The target was an Hpt domain-containing protein from Micrococcales.

Target sequence: MGARTCWEAMVTTGGDDAAGPDLPDLSGLVEQMGDEALAADIVEVYLDALPERVEALEAARGGVREDTVRVAHSLKSASALVGLGALSARSAALEATAKTPDDTVPGLLEEVLSLTGPAEAGLREWLGAHGRSH

Starting nanobody, numbered sequentially rather than by an antibody scheme: QVQLQESGGGLVQPGGSLRLSCAASGFTLSDKFNSWVRQAPGEGREWVSSISWYDDRTYYDDSVKGRFTIARDNVKNTLYLLMDSLKSDDTAVYYCTTLGIDPETGKEMVVWGQGTQVTVSS

Folding the sequences together gives this model.
Amino acid sequence: MGARTCWEAMVTTGGDDAAGPDLPDLSGLVEQMGDEALAADIVEVYLDALPERVEALEAARGGVREDTVRVAHSLKSASALVGLGALSARSAALEATAKTPDDTVPGLLEEVLSLTGPAEAGLREWLGAHGRSH
Amino acid sequence: QVQLQESGGGLVQPGGSLRLSCAASGFTLSDKFNSWVRQAPGEGREWVSSISWYDDRTYYDDSVKGRFTIARDNVKNTLYLLMDSLKSDDTAVYYCTTLGIDPETGKEMVVWGQGTQVTVSS
Repeated sequence: MGARTCWEAMVTTGGDDAAGPDLPDLSGLVEQMGDEALAADIVEVYLDALPERVEALEAARGGVREDTVRVAHSLKSASALVGLGALSARSAALEATAKTPDDTVPGLLEEVLSLTGPAEAGLREWLGAHGRSH
Repeated sequence: QVQLQESGGGLVQPGGSLRLSCAASGFTLSDKFNSWVRQAPGEGREWVSSISWYDDRTYYDDSVKGRFTIARDNVKNTLYLLMDSLKSDDTAVYYCTTLGIDPETGKEMVVWGQGTQVTVSS
């Protein structure tokens, strides 16, 4: 494990540039569910669904705007639920921008895609810290 | 005013079936993450099943897989849990819950129903 991939290294570099990984904040979900085990179950469902969301985003390249809006909306909402603030915020920007023709949509789409790997890694690390293997 | 209201619980013999319903008011289920959670007397809450709005995929705890079916009727704005082959271990209060983002705060918001009792006994 490189120092840049540990949780502490991620936290200490998260404010420098946009290149840092998306660090999940599960405290809201845990509080709302009232149970860490229930929150972990929701995180596992998110992780099970993520590959297909990524695939849908990839398929939306050069596709109709409505598909981009739909996938971006799903990622925004799902990512917010599991405390992935950066992925949620960038997905919201993609959703809003893609509602009309706009030359910046392809770049925003690639930015959202680039966040999904770090987001997955962060959630898997959180699950491991809470006694889960996924 | 957002609300989830469960119904359909009751007393049933082992091997029997029940259909639970959860009617949502004040918000739409179809763009939210919908789940069933159960709690037996003296136990913690146990996740049972979820349905995702994005692709309508369904997810089940291993203890209920093959026996329970989650479904959503978007026209009636109602979530269902069809329970077959019930066992005494399925005795619990069953809650529906919906997880979404509060548009005012941007934070997670969970709505819980009041629960419906399912009792499986001979």

All structures and outcomes here came from computational predictions, not from binding measurements.

## Variant 1: D55H+L99I

With D55H in CDR2 and L99I in CDR3, the nanobody was predicted to bind more weakly than the starting design, which remained the incumbent. Binder D55 had sat near the like-charged target E52, while L99 had rested against target L29 and L81. The variant could not be placed reliably on the target, and neither change could be blamed alone.

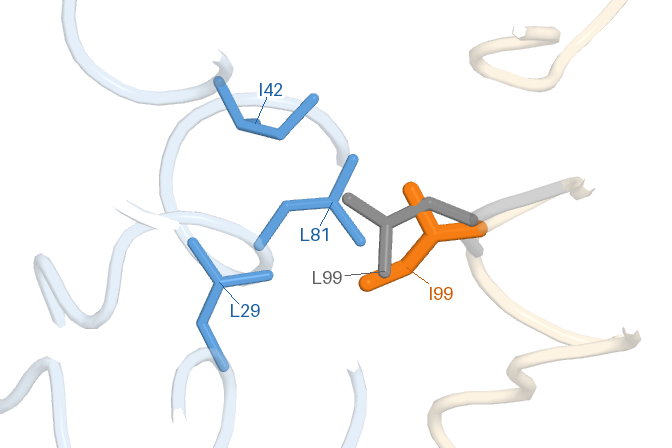
L99I near target L29, I42 and L81, with the variant overlaid on the earlier design's pose, the old side chain in gray, the new one in orange and target residues in blue. Only one of the repeated predictions is pictured each time, with dashes for its possible hydrogen bonds; the discussion ignores those that don't recur across predictions.

## Variant 2: S35Y

S35Y in CDR1 was expected to hurt binding and was dropped. The small serine had only grazed target I42, and the tyrosine version yielded no dependable model of the complex. There may have been too little room for an aromatic ring.

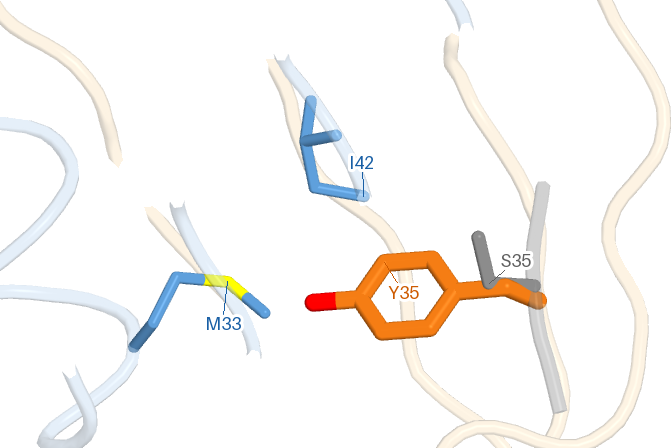
S35Y beside target M33 and I42.

## Variant 3: E108I

E108I in CDR3 was predicted to strengthen binding greatly, and this variant became the incumbent. Glutamate had contacted only target G28, whereas isoleucine also reached L29, Q32 and L81. Elsewhere, binder W47 gained contact with target V45, and binder L99 with target M33. A branched hydrocarbon probably suited this leucine-rich surface much better than a carboxylate, which is costly to remove from water.

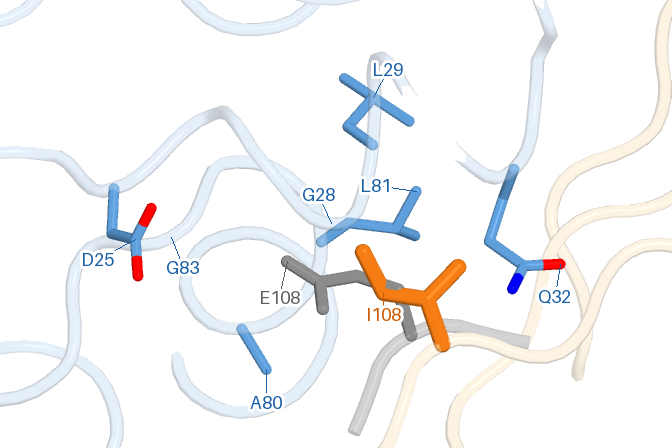
E108I among target D25, G28, L29, Q32, A80, L81 and G83.

## Variant 4: L99F

For L99F in CDR3, the predicted effect was strongly negative, so leucine stayed. Phenylalanine kept the contacts with target M33, I42 and L81 and added L29. However, binder W53 exchanged target L81 for S74, and binder I108 lost target G28. The larger ring may have crowded its neighbors out of their preferred positions.

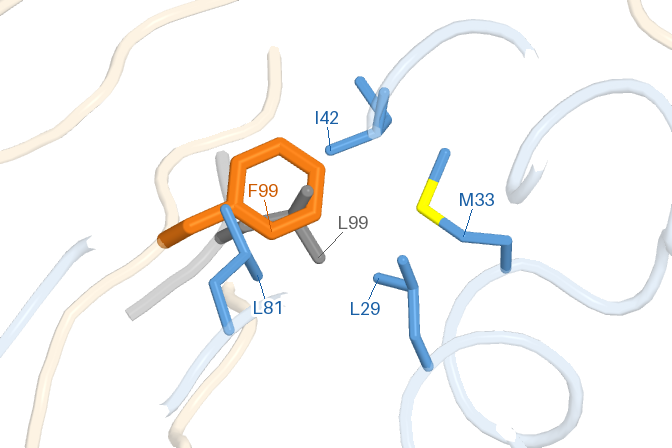
L99F with target L29, M33, I42 and L81.

## Variant 5: S52T+R57D

The CDR2 variant S52T+R57D was predicted to bind more tightly, and both changes were carried forward. Binder position 52 only brushed target R53, whether as serine or threonine. Binder R57 had formed a salt bridge with target E52; D57 paired with target R53 instead, although it lay near the negative charge of E52. The switch of partners might have contributed, but its effect could not be separated from that of the threonine.

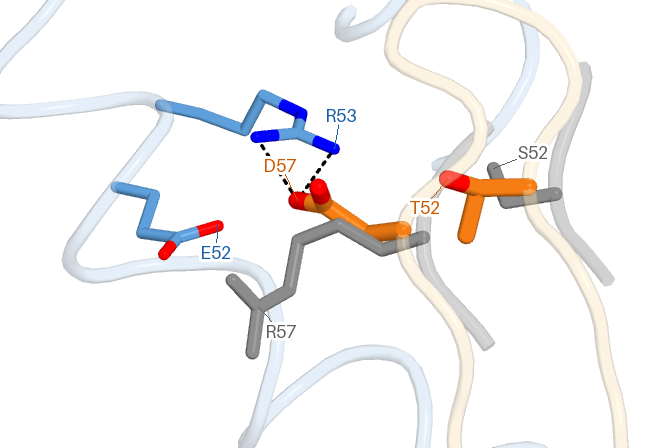
S52T+R57D next to target E52 and R53.

## Variant 6: D57S

D57S in CDR2 left predicted binding about the same, and the incumbent kept D57. Serine made only marginal contact with target E52, giving up both the salt bridge to target R53 and the repulsion from E52. These losses may have cancelled out, or neither interaction may have mattered much. In either case, the salt bridge appeared dispensable.

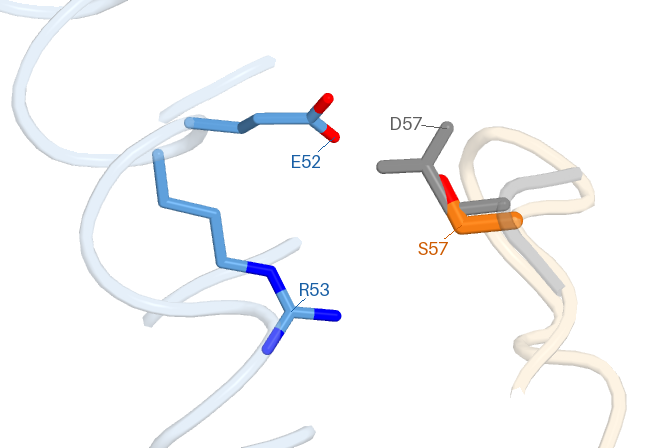
D57S alongside target E52 and R53.

## Variant 7: V110K

V110K in CDR3 was predicted to weaken binding sharply and was rejected. Valine had lain against target Q32, but with lysine the binder's placement was too uncertain for contacts to be read. A long, positively charged side chain may have been a poor fit for this part of the site.

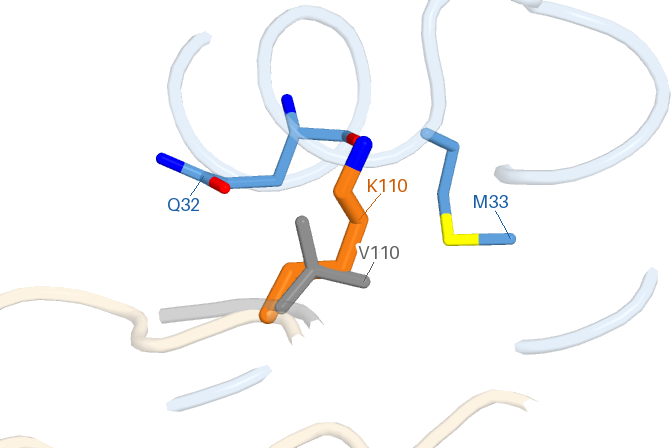
V110K near target Q32 and M33.

## Variant 8: L99F

L99F, now on the incumbent carrying S52T+R57D, was again expected to hurt binding, though less severely, and was not kept. Leucine and phenylalanine both contacted target L29, M33, I42 and L81, so the ring reached nothing new. Binder W53 and V110 gained hydrogen bonds to target S74 and Q32, respectively, but binder I101 lost target L81 and binder I108 lost target Q32. As before, the extra bulk seemed to disturb the surrounding CDR3 packing.

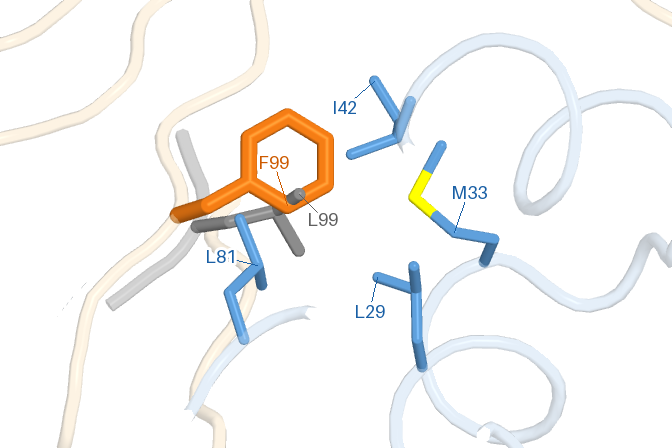
L99F amid target L29, M33, I42 and L81.

## Variant 9: F33R

With F33R in CDR1, the nanobody was predicted to bind far more weakly, and the incumbent stood. Phenylalanine had covered target I42 and V45, while the arginine variant gave no trustworthy binding arrangement. Replacing a ring with a charged group on that nonpolar helix face probably removed an important anchor.

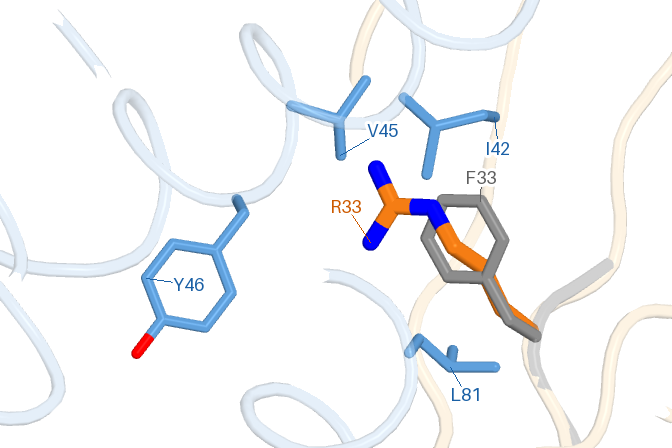
F33R, overlaid on the earlier design's pose, with target I42, V45, Y46 and L81.

## Variant 10: I108E

I108E restored the starting residue in CDR3, and its predicted effect was negative. Isoleucine had spanned target G28, L29, Q32 and L81, of which glutamate retained only L81. Binder L99 also lost target L29, although binder V110 gained a backbone hydrogen bond to target Q32. The reversal supported a preference for a hydrophobic residue here, and I108 was retained.

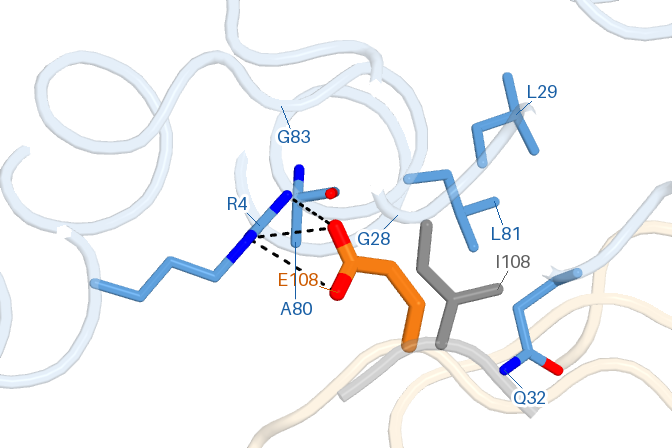
I108E with target R4, G28, L29, Q32, A80, L81 and G83.

## Variant 11: V110N

V110N in CDR3 was expected neither to help nor to hurt, so valine remained. Asparagine preserved the contact with target Q32 and added hydrogen bonds to it, involving both its own backbone and the target's. The new bonds may only have repaid the cost of taking a polar group out of water. Unlike lysine, this compact, neutral residue was tolerated.

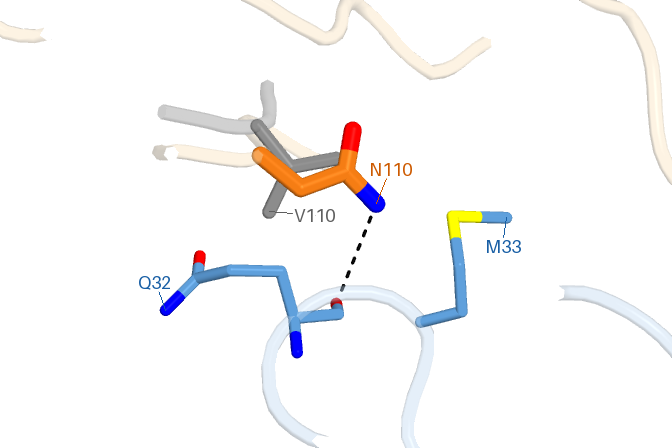
V110N beside target Q32 and M33.

## Variant 12: Y54P

Predicted binding was essentially unchanged by Y54P in CDR2, which was not adopted. Tyrosine had contacted target S74, and proline met both S74 and R70. The adjacent binder W53 gained a backbone hydrogen bond to target R53 but lost contact with target L81. The loop apparently accommodated proline and had little need of the tyrosine ring.

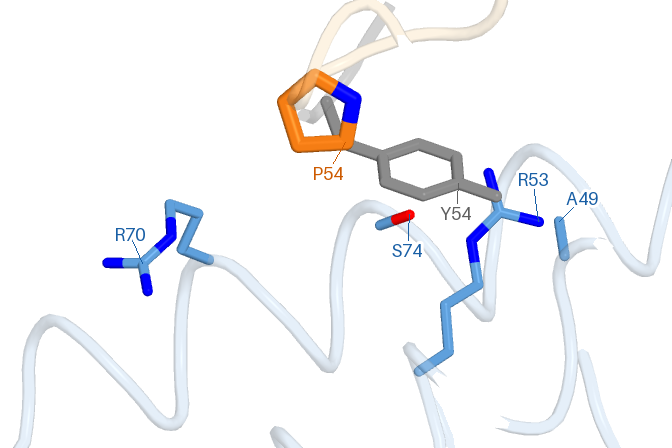
Y54P near target A49, R53, R70 and S74.

## Variant 13: F33N

F33N in CDR1 was predicted to weaken binding and was discarded. Where phenylalanine had sat firmly against target I42 and V45, the shorter, polar asparagine only skimmed target V45 and L81. Together with F33R, this suggested that the position needed a large nonpolar surface, and that merely avoiding a charge was not enough.

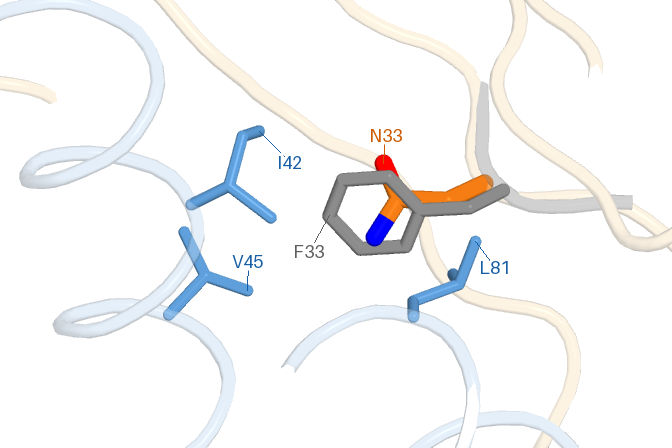
F33N with target I42, V45 and L81.

## Variant 14: W53E

W53E in CDR2 was expected to help binding, and the variant took over as the incumbent. Tryptophan had leaned on target S77, A78 and L81. Glutamate kept the S77 contact and formed a hydrogen bond to the backbone of target A78, while binder Y54 lost contact with target S74. An available backbone group may have made this spot better suited to a hydrogen-bond acceptor than to a bulky ring.

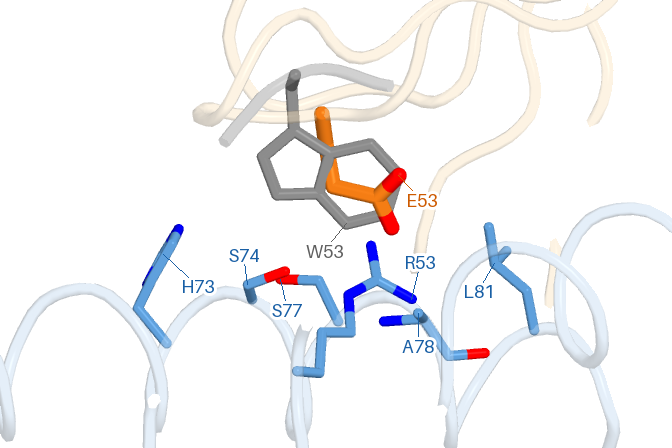
W53E among target R53, H73, S74, S77, A78 and L81.

## Variant 15: Y54E

The predicted effect of Y54E in CDR2 was neutral, and tyrosine stayed. In this incumbent the ring lay against target R70 and H73, both of which glutamate scarcely reached. As with proline, losing the ring had no evident cost, suggesting that this side chain contributed little.

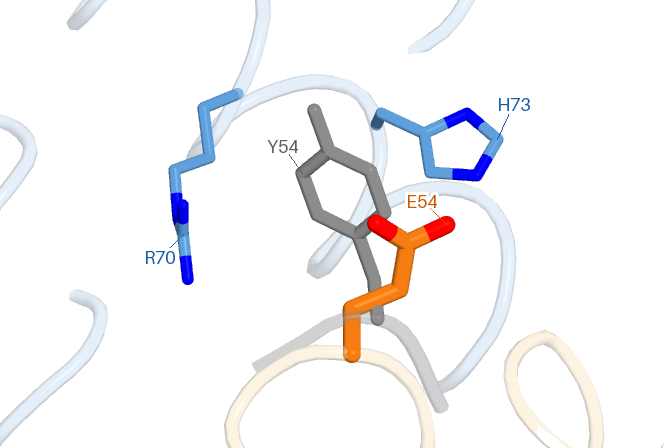
Y54E next to target R70 and H73.

## Variant 16: G100S

G100S in CDR3 made no appreciable difference to predicted binding and was not carried forward. Glycine and serine each had only glancing contact with target L81. There seemed to be room for a small side chain, but little for it to gain.

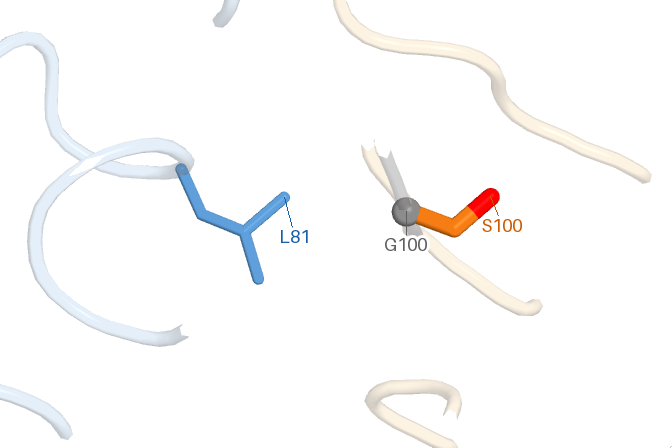
G100S beside target L81.

## Variant 17: V110K

V110K, repeated on the incumbent carrying W53E, had a strongly negative predicted effect, and valine was again retained. Lysine still contacted target Q32, but a hydrogen bond to that residue's backbone replaced the one made by the valine backbone. Binder L99 lost target L29, and binder W112 lost target M33.

In CDR2, binder E53 gained a salt bridge with target R53, and binder Y54 moved from target H73 to V71 and S74. The loosened hydrophobic packing near the lysine probably outweighed anything gained there.

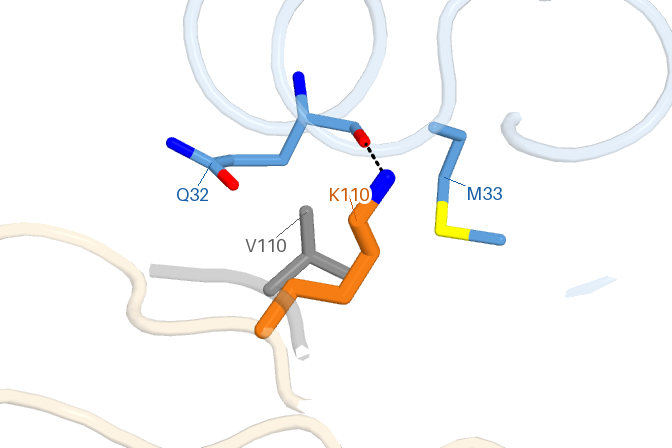
V110K with target Q32 and M33.

## Variant 18: I101T+V110R

The CDR3 variant I101T+V110R was predicted to bind much more weakly, and neither change was kept. Binder I101 had contacted target A80 and L81, whereas threonine reached only A80. Binder R110 lay against target Q32 and M33 and bonded to the backbone of Q32, but lacked the hydrogen bond from its own backbone that valine had made. Both the lost L81 contact and the long, lysine-like cation were plausible causes, and this variant could not distinguish them.

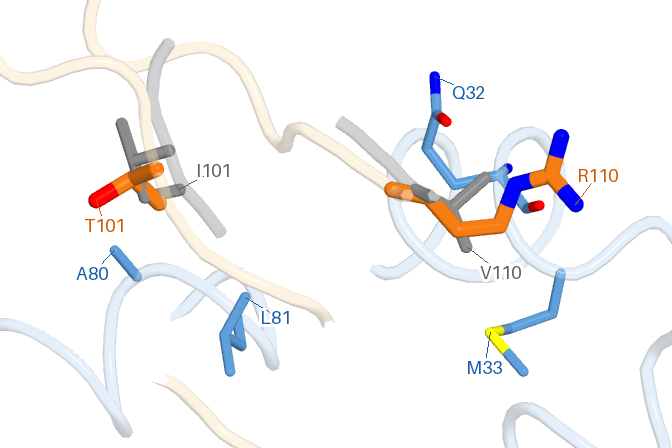
I101T+V110R with target Q32, M33, A80 and L81.

## The final design and the target's preferences

The best design overall was variant 14, which differed from the start by S52T+W53E+R57D+E108I. It was predicted to bind far more tightly than the starting nanobody, and its interface was modelled with confidence.

Final sequence: QVQLQESGGGLVQPGGSLRLSCAASGFTLSDKFNSWVRQAPGEGREWVSSITEYDDDTYYDDSVKGRFTIARDNVKNTLYLLMDSLKSDDTAVYYCTTLGIDPETGKIMVVWGQGTQVTVSS

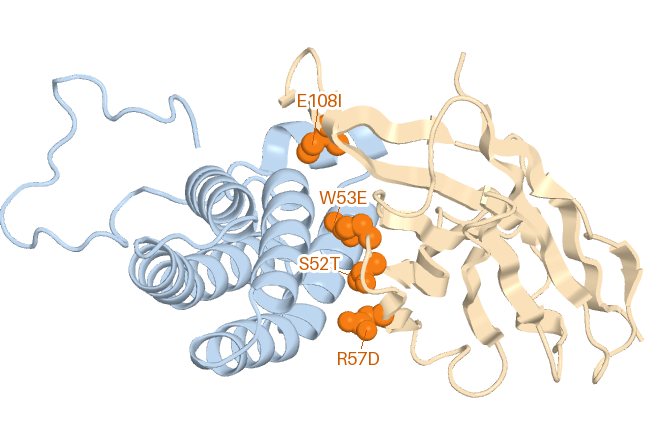
The whole final complex, with the target in pale blue, the binder in pale orange and the side chains changed from the start as orange spheres.

Above all, the predictions favored well-fitted hydrophobic coverage of target L29, M33, I42, V45 and L81. On the binder, that meant an aromatic F33, an aliphatic I108, and leucine rather than the bulkier phenylalanine at position 99. Binder I101 extended the coverage to target A80, although it was never changed alone. Binder Y59 and framework residues V37, R45, W47 and W112 lined the target from M33 to A49, but their importance was not tested.

In CDR2, the predictions favored glutamate over tryptophan at binder position 53, where it bonded to the target backbone. They also favored T52 and D57 as a pair, although serine did as well at 57 and the salt bridge from D57 was absent from the final model. Binder positions 54 and 100 tolerated the replacements tried. At binder position 110, a compact, uncharged valine or asparagine was preferred against target Q32.

The binder changes that the predictions argued against were a polar or charged residue at 33, a large ring at 35 or 99, glutamate at 108, and lysine, and possibly arginine, at 110.